The target was a DUF3775 domain-containing protein.

Target sequence: MLHIRLEALCFIIAKAREFQAKEGVVIPESPENPSDDWAMQVLADHGNDYSVREIQDTLAEFNGRQRAELIALMWLGRGDYDIEEWEVAVDDALGDLSVRAAEYLLAHPMVSDYLEEGLIAHGYYCNE

Starting binder: SPEISEEDLEELREIVMELAGIYGPLPLIPLVAHAMRARTRKSLERILKEARRQRDEIIRRLEERGESPKDREILELLEEVIELVEEMIERLQ

All structures and effects described here come from computational predictions of the interface, and none was measured.

## Variant 1: His34

Lysine in place of the binder's His34 was predicted to be deleterious against the starting design, which served as the reference until a variant outranked it. From helix 2, the histidine had hydrogen-bonded to the backbone of target Asp80 and rested against Tyr81. The variant could not be placed reliably on the target, perhaps because a flexible lysine cannot supply both a flat ring and a well-aimed hydrogen bond.

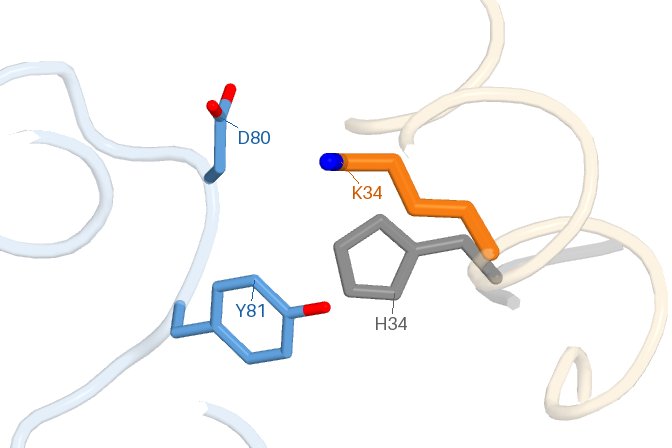
Lysine (new, orange) in place of His34 (old, gray), overlaid on the reference pose beside target Asp80 and Tyr81 (blue). The close-ups each come from a single predicted structure, whose polar contacts are dashed; the discussion ignores those that don't recur across predictions.

## Variant 2: Ala33

The prediction for threonine in place of Ala33 was deleterious. This helix 2 alanine had only grazed target Tyr81 and Asp92, and the variant's binding mode was uncertain. A larger, beta-branched side chain may have crowded the spot or strained the helix.

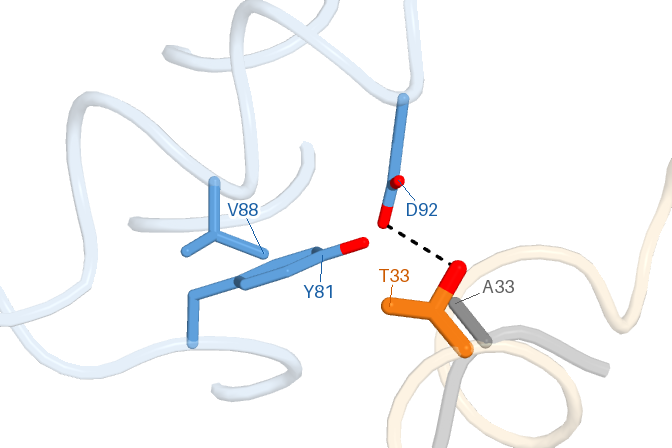
Threonine in place of Ala33, with target Tyr81, Val88 and Asp92.

## Variant 3: Tyr23

Asparagine in place of Tyr23, in helix 1, was predicted to be deleterious. No dependable complex emerged, yet the tyrosine had made no consistent contact with the target, so the contacts did not explain the result.

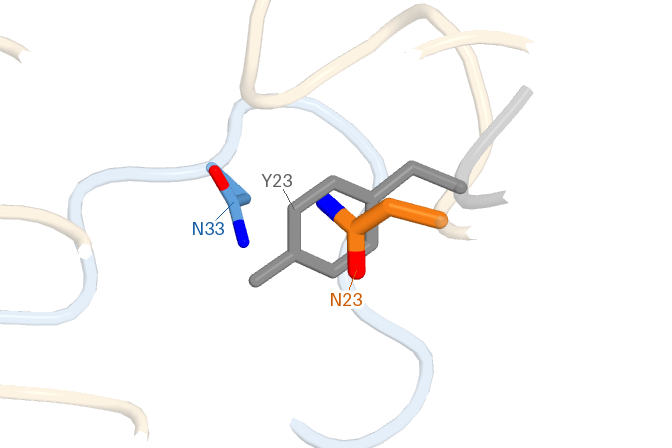
Asparagine in place of Tyr23, overlaid on the reference pose near target Asn33.

## Variant 4: Thr40

With serine in place of Thr40, the predicted effect was deleterious. This loop residue had no lasting partner on the target, and nothing in the contacts showed why removing a methyl group left the binder's placement in doubt.

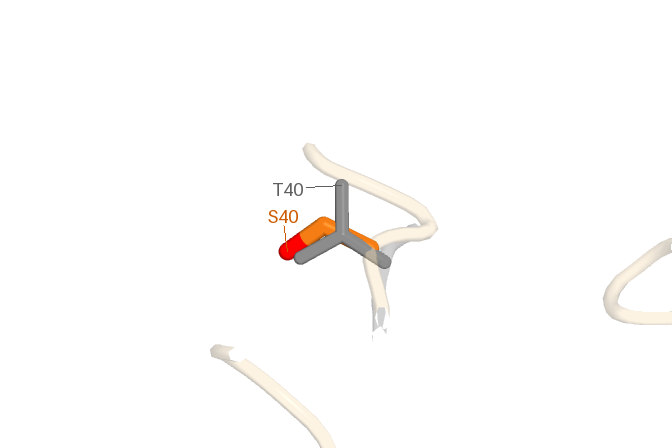
Serine in place of Thr40, overlaid on the reference pose, with no target residue close enough to draw.

## Variant 5: Arg46 and Lys49

Isoleucine in place of Arg46 and arginine in place of Lys49, both in helix 3, were together predicted to be deleterious. Arg46 had formed a salt bridge with target Glu85, whereas Lys49 only brushed target Gly79. Losing the bridge could explain why the variant found no convincing fit, though the two effects were not separated.

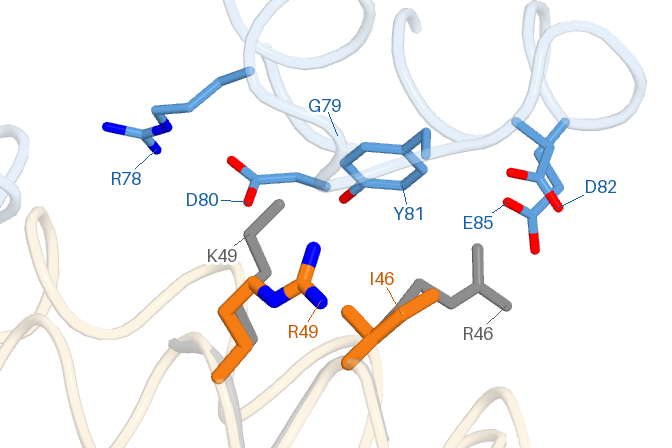
Isoleucine and arginine in place of Arg46 and Lys49, overlaid on the reference pose near target Gly79, Asp80 and Glu85.

## Variant 6: Arg37 and Arg61

Combining histidine in place of Arg37 with serine in place of Arg61 was predicted to be deleterious, and left the complex poorly defined. Arg37 in helix 2 had paired with target Asp92, while Arg61 in helix 3 had no regular partner. Histidine, shorter and mostly uncharged, probably could not keep that salt bridge, but either substitution may have contributed.

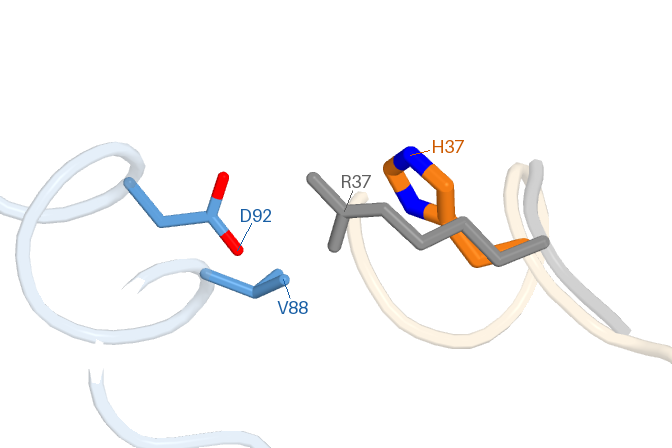
Histidine in place of Arg37, overlaid on the reference pose beside target Val88 and Asp92.

## Variant 7: Arg46

On its own, aspartate in place of Arg46 was predicted to be deleterious. It removed the salt bridge to target Glu85 and put a negative charge where the binder had faced an acidic loop. Repulsion was a plausible cause, although there was no trustworthy arrangement to inspect.

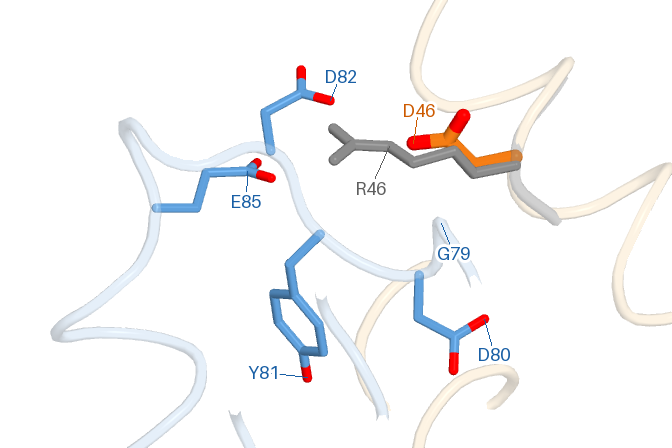
Aspartate in place of Arg46, overlaid on the reference pose near target Asp80, Asp82 and Glu85.

## Variant 8: Leu26

Valine in place of Leu26 came out as deleterious in the prediction. The leucine, in the loop before helix 2, had made only glancing contact with target Ser35, which hardly explained the variant's uncertain placement. Valine's shorter reach or different backbone preferences may have mattered.

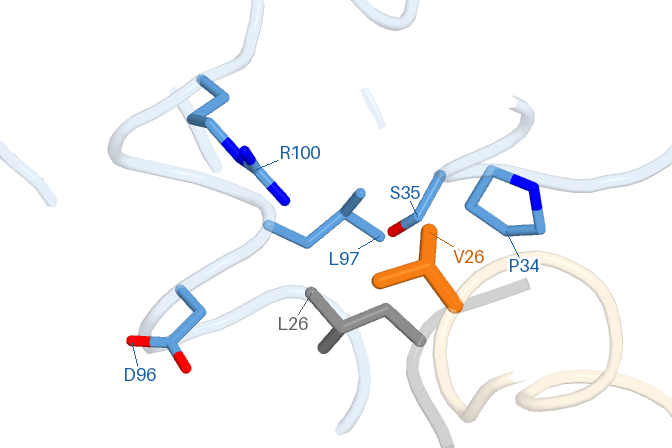
Valine in place of Leu26, overlaid on the reference pose near target Ser35, Asp96 and Leu97.

## Variant 9: Arg53

Tryptophan in place of Arg53, in helix 3, was predicted to be deleterious. The arginine had lain against target Arg78, despite their like charges, and formed a salt bridge with target Asp80. The variant had no clear binding mode, suggesting that the lost bridge or the added bulk outweighed any relief from repulsion.

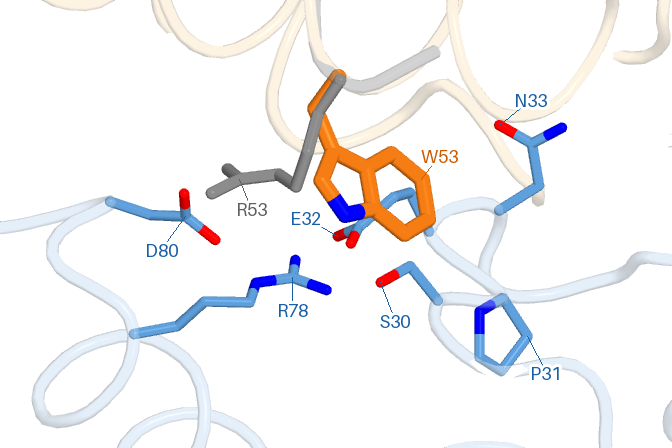
Tryptophan in place of Arg53, overlaid on the reference pose near target Pro31, Arg78 and Asp80.

## Variant 10: Arg53 and Glu57

For glutamate in place of Arg53 together with glutamine in place of Glu57, the predicted effect was deleterious, with no reliable complex. Glutamate might have complemented target Arg78, but it gave up the bridge to target Asp80 and could have repelled that residue. Glu57, a turn along helix 3, had no persistent target contact, and its share of the effect was unknown.

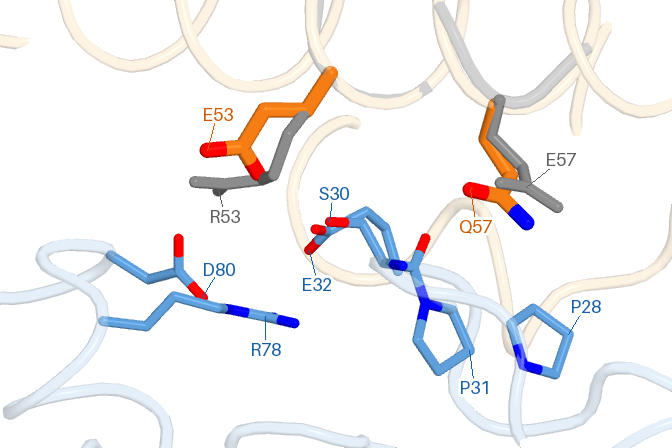
Glutamate and glutamine in place of Arg53 and Glu57, overlaid on the reference pose near target Ser30, Arg78 and Asp80.

## Variant 11: Pro27

Aspartate in place of Pro27 was predicted to be beneficial. The loop proline had not consistently reached the target, whereas the aspartate settled against target Arg78 and Tyr104, forming a salt bridge with Arg78 and hydrogen bonds with Tyr104 and His108. A carboxylate plausibly suited this cluster of hydrogen-bond donors.

The binder also shifted, bringing its Tyr23 against target Pro31 and Pro34 and its Ile29 against target Tyr104, so some of the gain may have been indirect. This variant became the reference.

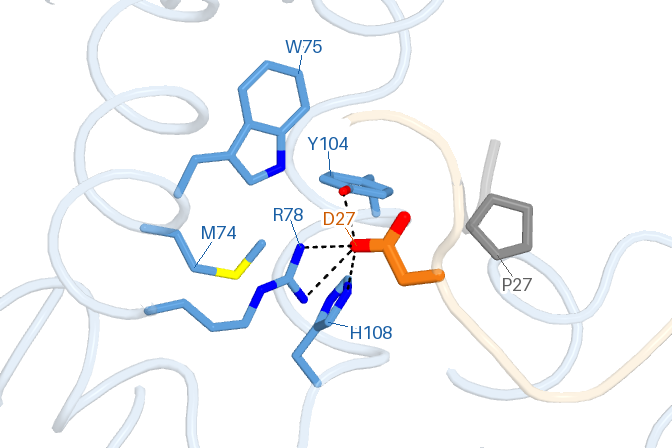
Aspartate in place of Pro27, with the earlier binder overlaid on the new pose, near target Arg78, Tyr104 and His108.

## Variant 12: Glu50

Methionine in place of Glu50 was predicted to be strongly beneficial. From helix 3, the glutamate had held a negative charge close to target Asp80, and methionine nestled against the same residue without one. Relief of repulsion was the likeliest reason, perhaps helped by the new packing. Although the binder's Tyr23 lost contact with target Pro31, Met50 was carried forward with Asp27 in the new reference.

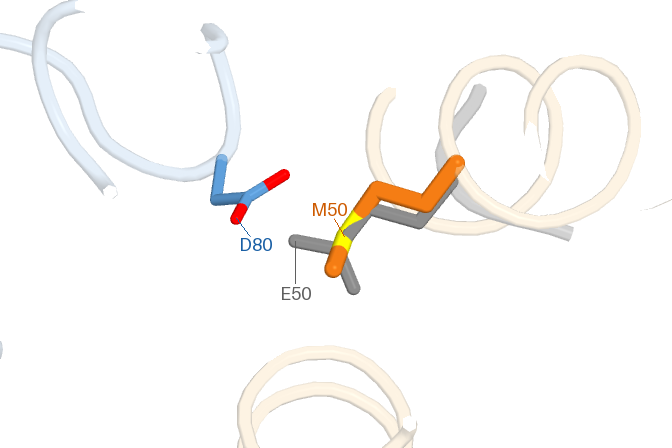
Methionine in place of Glu50, beside target Asp80.

## Variant 13: Leu26 and Asp27

Phenylalanine in place of both Leu26 and Asp27 had a beneficial predicted effect. Leu26 had lacked a stable partner in the reference, but Phe26 lay against target Asp36, Trp38, Asp96 and Leu97. Phe27 traded the aspartate's salt bridge and hydrogen bonds for packing against target Pro28, Trp38, Tyr104, Ala107 and His108. Covering this partly aromatic, hydrophobic surface apparently outweighed the polar losses, though neither ring could be credited alone.

The binder moved again. Its Ile29 met target Asp92, its Arg61 reached target Glu29, and its Arg46 switched a hydrogen bond from the backbone of target Gly79 to that of Asp80. Meanwhile, binder Tyr23 left target Pro34, and binder Arg53 lost a hydrogen bond to the backbone of target Arg78. Both phenylalanines entered the reference.

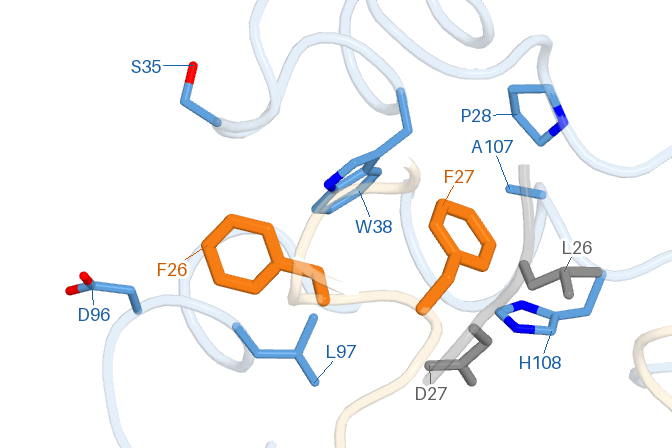
Phenylalanines in place of Leu26 and Asp27, with target Pro28, Trp38, Leu97 and His108.

## Variant 14: Lys70

Isoleucine in place of Lys70, in helix 4, was predicted to be neutral. The lysine had touched target Ser30 and hydrogen-bonded to the backbone of Pro31. Isoleucine could not make that bond, but kept the Ser30 contact and added target Glu32. Elsewhere, binder Phe26 lost target Asp36 and Trp38, and binder Phe27 lost target Ala107. The contacts did not show why these losses cost so little, and the reference kept Lys70.

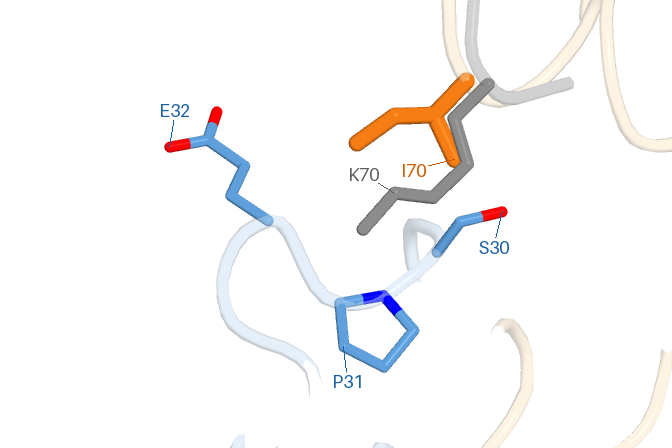
Isoleucine in place of Lys70, with target Ser30, Pro31 and Glu32.

## Variant 15: Arg46 and Ile74

Leucine in place of Arg46, paired with phenylalanine in place of Ile74, was predicted to be strongly deleterious. Leucine still touched target Asp80, but lost the arginine's hydrogen bond to that backbone and its salt bridges to target Asp82 and Glu85. In helix 4, Ile74 had skimmed target Ser30, and the phenylalanine found no lasting contact.

Binder Phe26 also parted from target Asp36 and Trp38, and binder Phe27 from target Tyr104. A need for positive charge would fit all the substitutions at position 46, but Phe74 may have shared the blame. Neither substitution was kept.

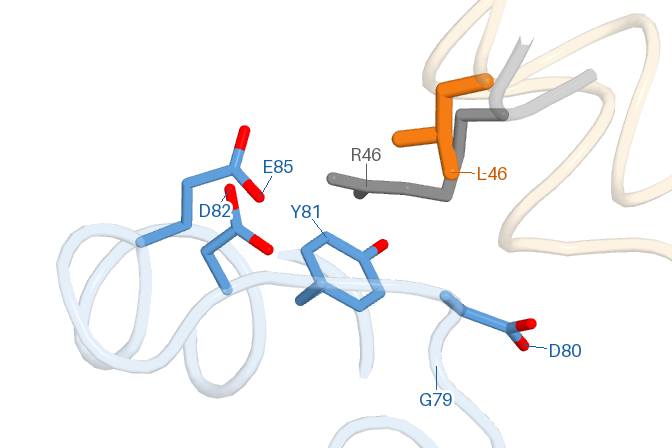
Leucine in place of Arg46, with target Asp80, Asp82 and Glu85.

## Variant 16: Pro30 and Arg53

With aspartate in place of Pro30 and tyrosine in place of Arg53, the prediction was strongly deleterious, and the binder could no longer be positioned with any certainty. Pro30 in helix 2 had fitted against target Trp75, Asp80 and Tyr81. The pair put an acid near target Asp80 while removing that residue's salt bridge with binder Arg53. Either change could have disrupted the site, and the reference stood.

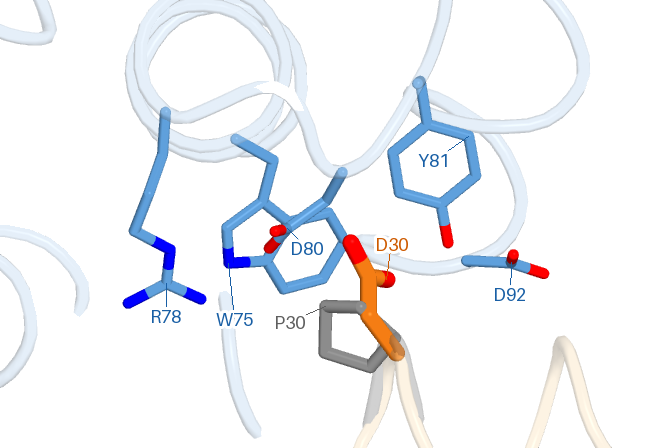
Aspartate in place of Pro30, overlaid on the reference pose near target Trp75, Asp80 and Tyr81.

## The final design and what the predictions favored

Variant 13 ranked highest, far above the start, and had a confidently predicted interface. It differed from the starting binder by Phe26, Phe27 and Met50.

Final binder: SPEISEEDLEELREIVMELAGIYGPFFLIPLVAHAMRARTRKSLERILKMARRQRDEIIRRLEERGESPKDREILELLEEVIELVEEMIERLQ

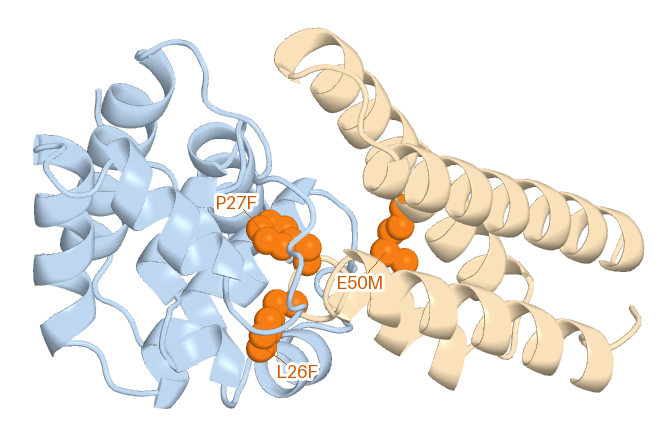
The final complex, with the target pale blue, the binder pale orange and the side chains that differ from the start as orange spheres.

The predictions favored a pair of large aromatic side chains at binder positions 26 and 27, covering the target around Trp38, Leu97, Tyr104 and His108. Aspartate at 27 was a polar alternative that also outranked proline. In helix 2, the best design kept nonpolar Ile29 and Pro30 against target Trp75, a small alanine at 33, His34 bonded to the backbone of target Asp80, and Arg37 paired with target Asp92. Of these helix positions, only 33 and 34 were tested alone.

Facing the target's acidic loop of Asp80, Asp82 and Glu85, the predictions favored arginines at binder positions 46 and 53 with an uncharged methionine at 50. Binder Glu57, Arg61, Arg65, Lys70 and Asp71 added contacts along the target loop from Val26 to Pro31, with position 70 tolerating isoleucine. The things to avoid, by these predictions, were acids facing the acidic loop, loss of the salt-bridging arginines, and the assumption that a residue with little target contact, such as binder Tyr23, Ala33 or Thr40, was free to change.